A two-helix minibinder against a YadA-like family protein

The starting design is a 65-residue minibinder whose two helices lie across the strands of a YadA-like family protein from Providencia stuartii.

Target sequence: MEDIYRELEPKMSEIDKNTQQAISHNNLHIYDKIDLADKKYHKKHSENVKKLTVLREDFNKAQSENTAHFSQMEKKISKTTKQAYSGIASVAAMSNIPYAMNTRFSLGAGLGNYRNGNAVAVGAQYQIKENVNLRSSVSWNNSDSAVVGAGVAISW

Starting design: SKDEIILKAIKKVAALQKKVTKLQAEKDKAEDDEDKEKEINKEIRETAIEILKTEIEAAKELEAA

The binder's first helix runs from target R104 and Y126, past V148, to D144. The second returns over target W140, V138 and L107 to finish at F105. All structures here are predictions, and each change in binding is a model's assessment of them, with nothing measured. Each mutant is made from the baseline, the best design so far, and its mutations are kept only if it outranks that design.

1. The mutation is I to Y at position 6, where the isoleucine rests against target R104 and Y126. Predicted binding is greatly reduced. The model cannot place the mutant reliably, which suggests that a bulky aromatic ring fits poorly at this end of the first helix.

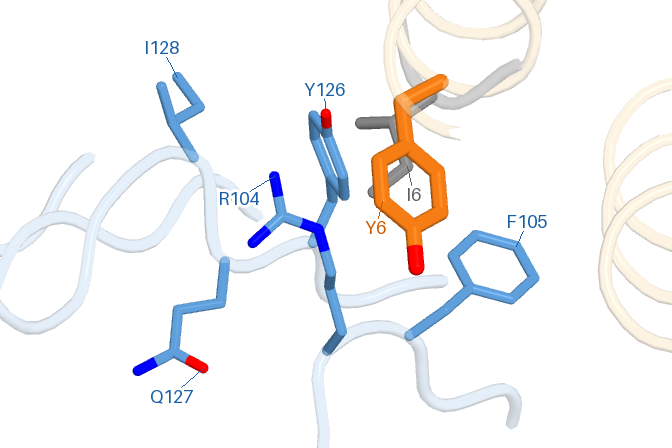
I to Y at position 6, with the old side chain in gray, the new one in orange and target residues, including R104, Y126 and I128, in blue. Dashes in these pictures mark polar contacts in a single prediction; a bond that most other predictions lack is treated as absent in the text.

2. This mutant pairs V to G at position 13 with E to P at position 37. The valine grazes target Y126 and S136, and the glutamate forms a salt bridge with target K79. The pair is computed to be unfavorable. No dependable pose emerges; both glycine and proline can destabilize a helix, so either could be responsible.

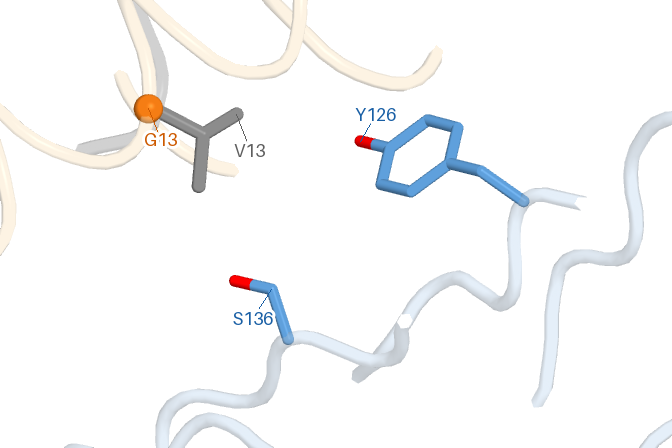
V to G at position 13, beside target Y126 and S136.

3. N to K at position 41 replaces a second-helix residue that lies against target D144. Predicted binding is essentially unchanged. The lysine keeps that contact and adds a salt bridge to D144, whose benefit may be offset by the cost of stripping water from the charges.

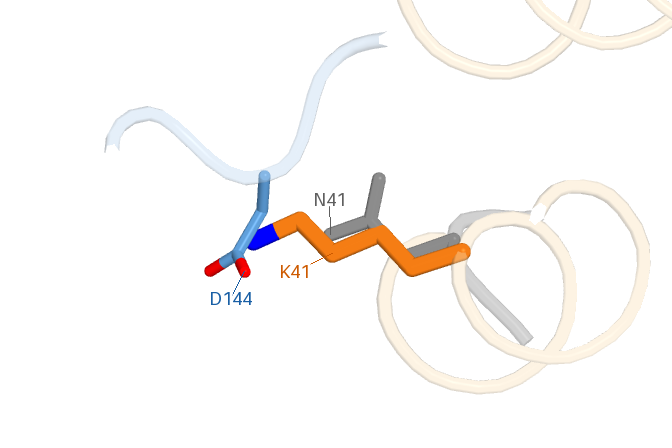
N to K at position 41, with target D144.

4. Two second-helix alanines change: A to L at position 48, which just reaches target V138, and A to L at position 59, which sits against target F105. Predicted affinity stays about level. L48 packs against V138 and W140, and L59 still meets F105. Losses elsewhere, including binder I51's contact with V138 and binder E37's salt bridge, may cancel the gains.

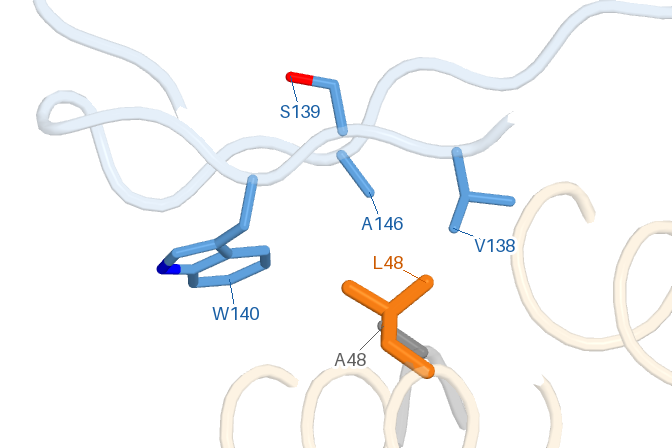
A to L at position 48, near target V138 and W140.

5. K to H at position 27 comes with L to V at position 62. The lysine hydrogen-bonds to the backbone of target D144, while the leucine touches target F105. Predicted affinity is lower. The binder's placement is uncertain, but both replacements are shorter and either might fail to reach its partner.

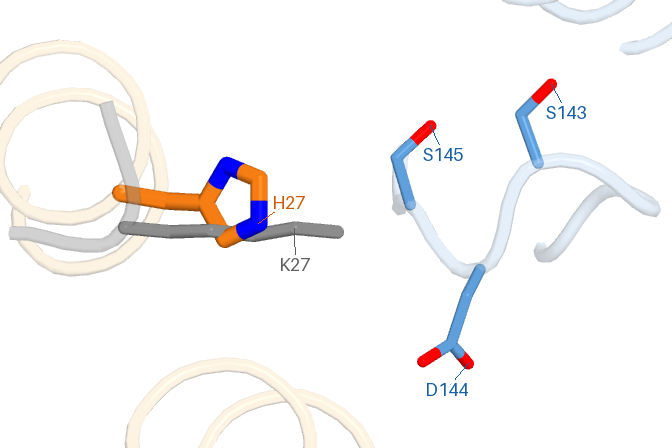
K to H at position 27, alongside target S143, D144 and S145.

6. The mutations are I to Q at position 6 and Q to L at position 17. The isoleucine contacts target R104 and Y126; the glutamine touches target V148 and hydrogen-bonds to S136 and the backbone of S137 and G149. The mutant is far inferior by the score and has no reliable pose. Plausibly, glutamine packs less well at position 6, leucine forfeits the hydrogen bonds at position 17, or both.

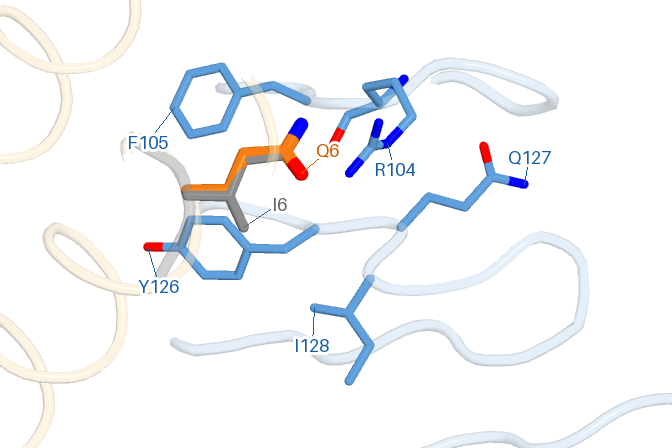
I to Q at position 6, with the mutant laid onto the baseline's pose near target R104, Y126 and I128.

7. L to P at position 62 alters the residue meeting target F105 near the end of the second helix. This is predicted to impair binding. The model settles on no clear arrangement, perhaps because proline frays the last turn and removes the leucine's packing.

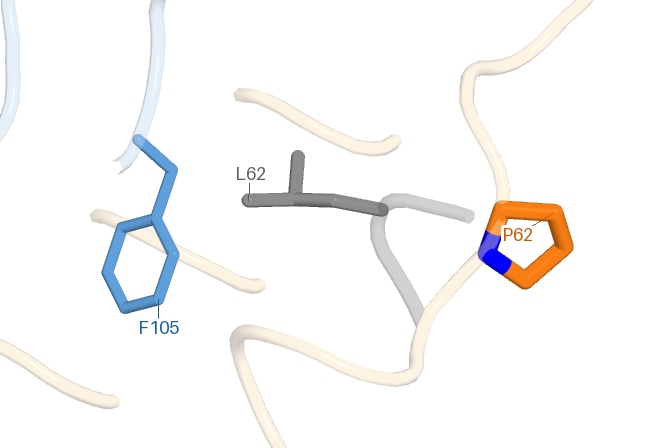
L to P at position 62, next to target F105.

8. I to P at position 10 alters a first-helix residue lying against target Y126 and L134. Predicted binding is improved, and the mutant becomes the baseline. P10 keeps both contacts, while binder I6 gains target F105 and I128, and binder L7 also reaches I128. Proline usually disrupts helices, but here it may angle the first turns toward this hydrophobic patch.

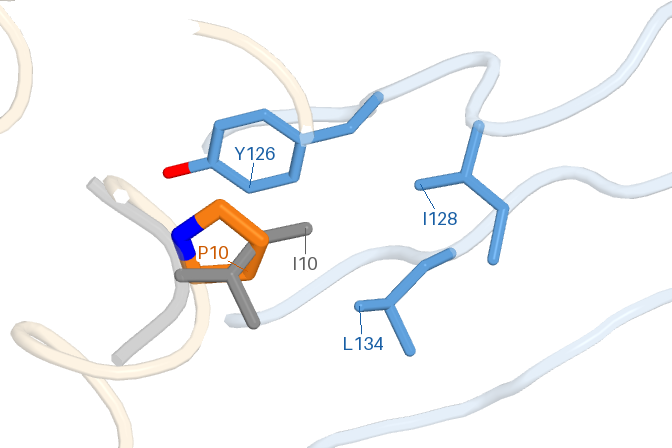
I to P at position 10, with target Y126, I128 and L134.

9. I to P at position 6 is combined with A to G at position 59. The isoleucine now touches target R104, F105 and I128, and the alanine touches F105. Predicted affinity is much lower. P6 holds no consistent contact and G59 only brushes F105, so lost hydrophobic packing is a likely cause.

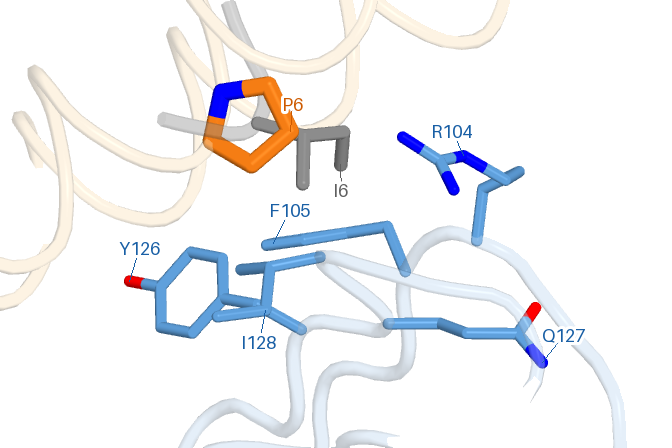
I to P at position 6, near target R104, F105 and I128.

10. I to L at position 6 is combined with A to G at position 59, again replacing the isoleucine on target R104, F105 and I128 and the alanine on F105. The pair is computed to be favorable, and both mutations enter the baseline. L6 lies against target R104 and Y126, while G59 hardly reaches F105. Comparison with the previous mutant shows that leucine is strongly preferred to proline at position 6, but the contacts do not explain the gain over the baseline.

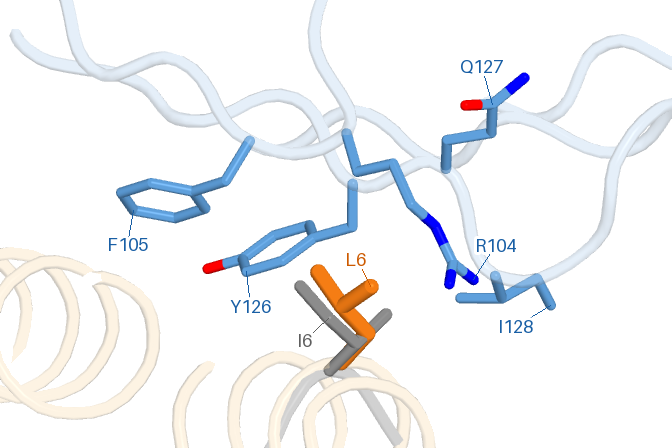
I to L at position 6, near target R104, Y126 and I128.

11. Q to R at position 17 replaces the glutamine that touches target V148 and bonds to the backbone of S137 and G149. Predicted binding is reduced. Arginine keeps V148 and bonds to target S136, but loses both backbone bonds. Glutamine's amide, which both donates and accepts hydrogen bonds, probably suits these strands better.

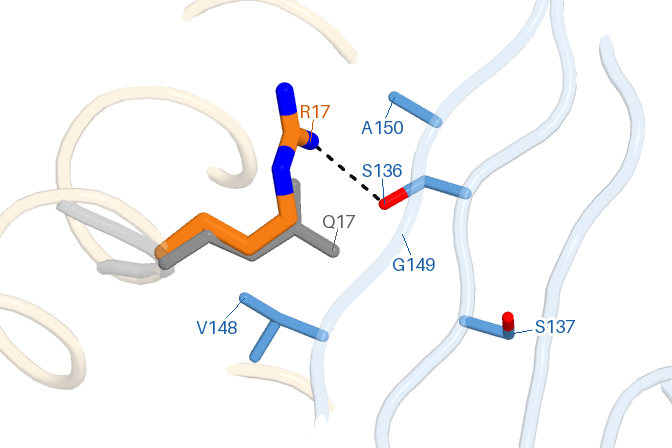
Q to R at position 17, with target S136, S137, V148 and G149.

12. This mutant carries L to T at position 6, which contacts target R104 and Y126, and I to R at position 51, which contacts target V138. Together they are predicted to impair binding severely. The pose shifts: T6 makes only glancing contact, R51 bonds to the backbone of target G149, and binder D3 loses its salt bridge to R104. The new contacts apparently cannot make up for two lost hydrophobic side chains.

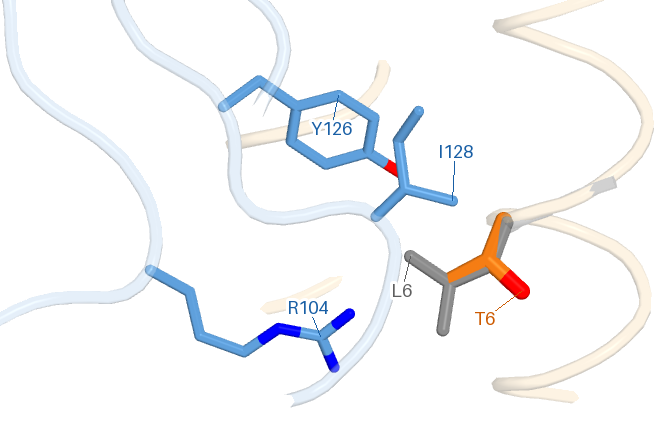
L to T at position 6, with the baseline binder laid onto the new pose beside target R104, Y126 and I128.

13. K to L at position 27 changes the lysine bonded to the backbone of target D144. The mutation is computed to be strongly unfavorable. No trustworthy pose results; leucine's side chain cannot donate a hydrogen bond, which suggests that the lysine anchors this end of the helix.

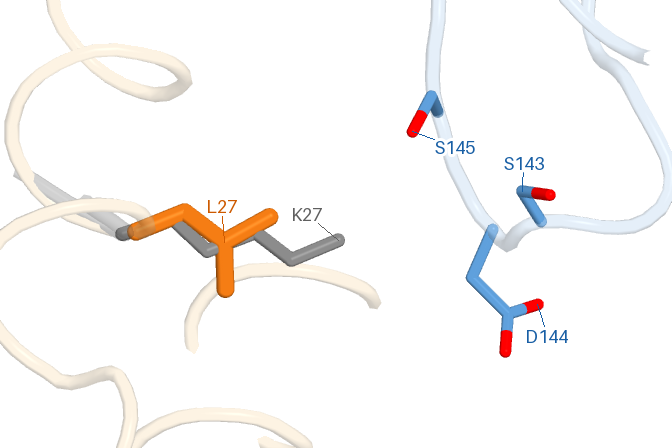
K to L at position 27, with the mutant laid onto the baseline's pose near target S143, D144 and S145.

14. E to K at position 31, in the binder's loop, accompanies E to S at position 55, in the second helix. E31 only skims target K76, whereas E55 lies on target L107 and A124. The mutant is inferior by the score. K31 finds no steady partner and S55 makes only faint contacts, so repulsion from K76 and lost packing are both possible causes.

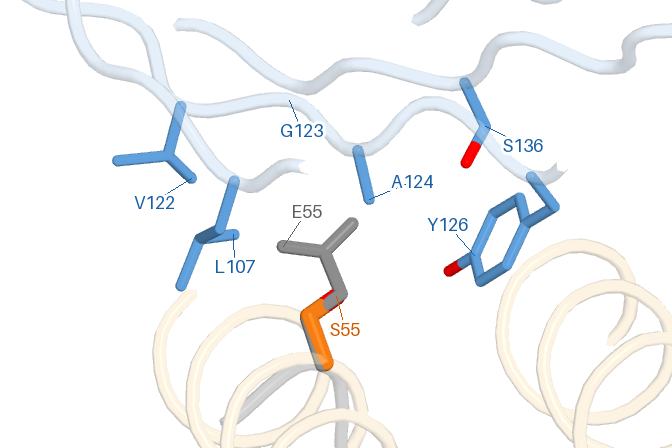
E to S at position 55, with target L107, A124 and Y126.

15. The mutations are Q to Y at position 17 and G to Y at position 59. The glutamine touches target V148 and bonds to the backbone of S137 and G149; the glycine scarcely meets target F105. Predicted binding is sharply reduced. Y17 rests on V148 and G149 without those bonds, Y59 rests on F105, and binder I51 leaves target V138. Lost backbone bonding would fit the other mutants at position 17, though the bulk of Y59 may contribute.

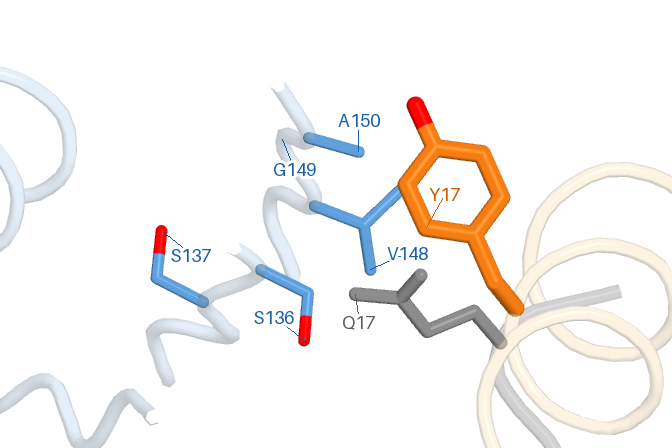
Q to Y at position 17, beside target S137, V148 and G149.

16. A to I at position 48 is paired with E to Q at position 55. The alanine lightly touches target V138, and the glutamate lies on target L107 and A124. Predicted affinity is higher, and both mutations join the baseline. I48 packs against target V138 and W140. Q55 keeps the glutamate's contacts, adds target G123, and hydrogen-bonds to Y126 and the backbone of S136. Similar packing by L48 came with no net gain in mutant 4, which hints that Q55 matters, but neither mutation is tested alone.

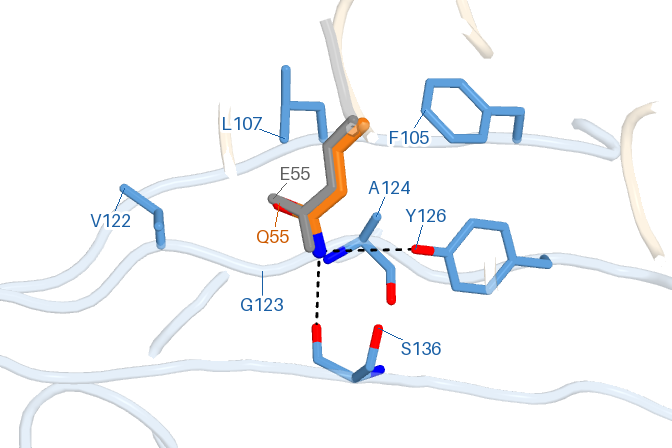
E to Q at position 55, with target L107, A124, Y126 and S136.

17. V to I at position 20 comes with R to K at position 45; the old residues contact target V148 and W140, respectively. Predicted binding is about the same, so the baseline stands. Each new residue keeps the same partner, presumably because its chemistry is so similar.

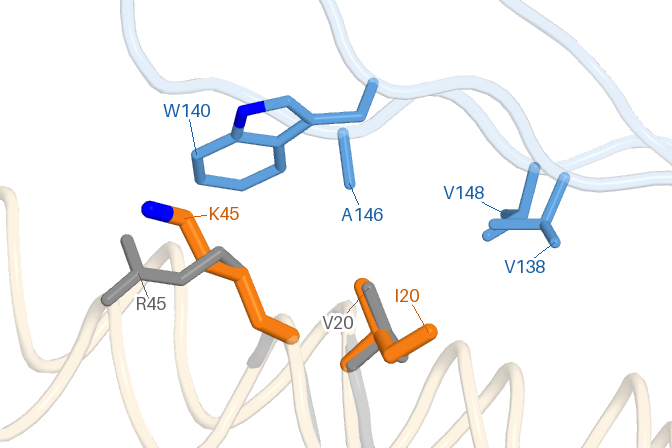
V to I at position 20 and R to K at position 45, with target V138, W140, A146 and V148.

The best design is mutant 16, which has a confidently predicted interface and is far superior to the start by the score. It carries I to L at position 6, I to P at position 10, A to I at position 48, E to Q at position 55 and A to G at position 59.

Final design: SKDEILLKAPKKVAALQKKVTKLQAEKDKAEDDEDKEKEINKEIRETIIEILKTQIEAGKELEAA

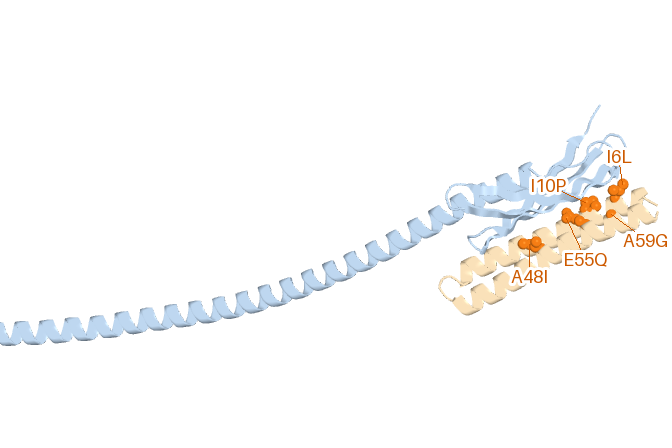
The whole final complex, with the target in pale blue, the binder in pale orange and the side chains that differ from the start as orange spheres.

The predictions favor a binder that covers this target's strands with aliphatic side chains and hydrogen-bonds to its backbone. On the first helix, that means leucine or isoleucine at position 6 and proline at position 10, by target Y126, I128 and L134, with binder D3 pairing with target R104. Farther along, they favor glutamine at position 17 for the backbone of target S137 and G149, and lysine at position 27 for that of D144. On the second helix, they favor I48 and I51 over the target's V138 and W140 patch, together with Q55 bonding to target Y126 and S136, and L62 on target F105.

They disfavor tyrosine or proline at position 6, arginine at 17, leucine at 27 and proline at 62. Polar residues at 6, leucine or tyrosine at 17, arginine at 51 and serine at 55 also look worth avoiding, although that evidence comes only from paired mutations.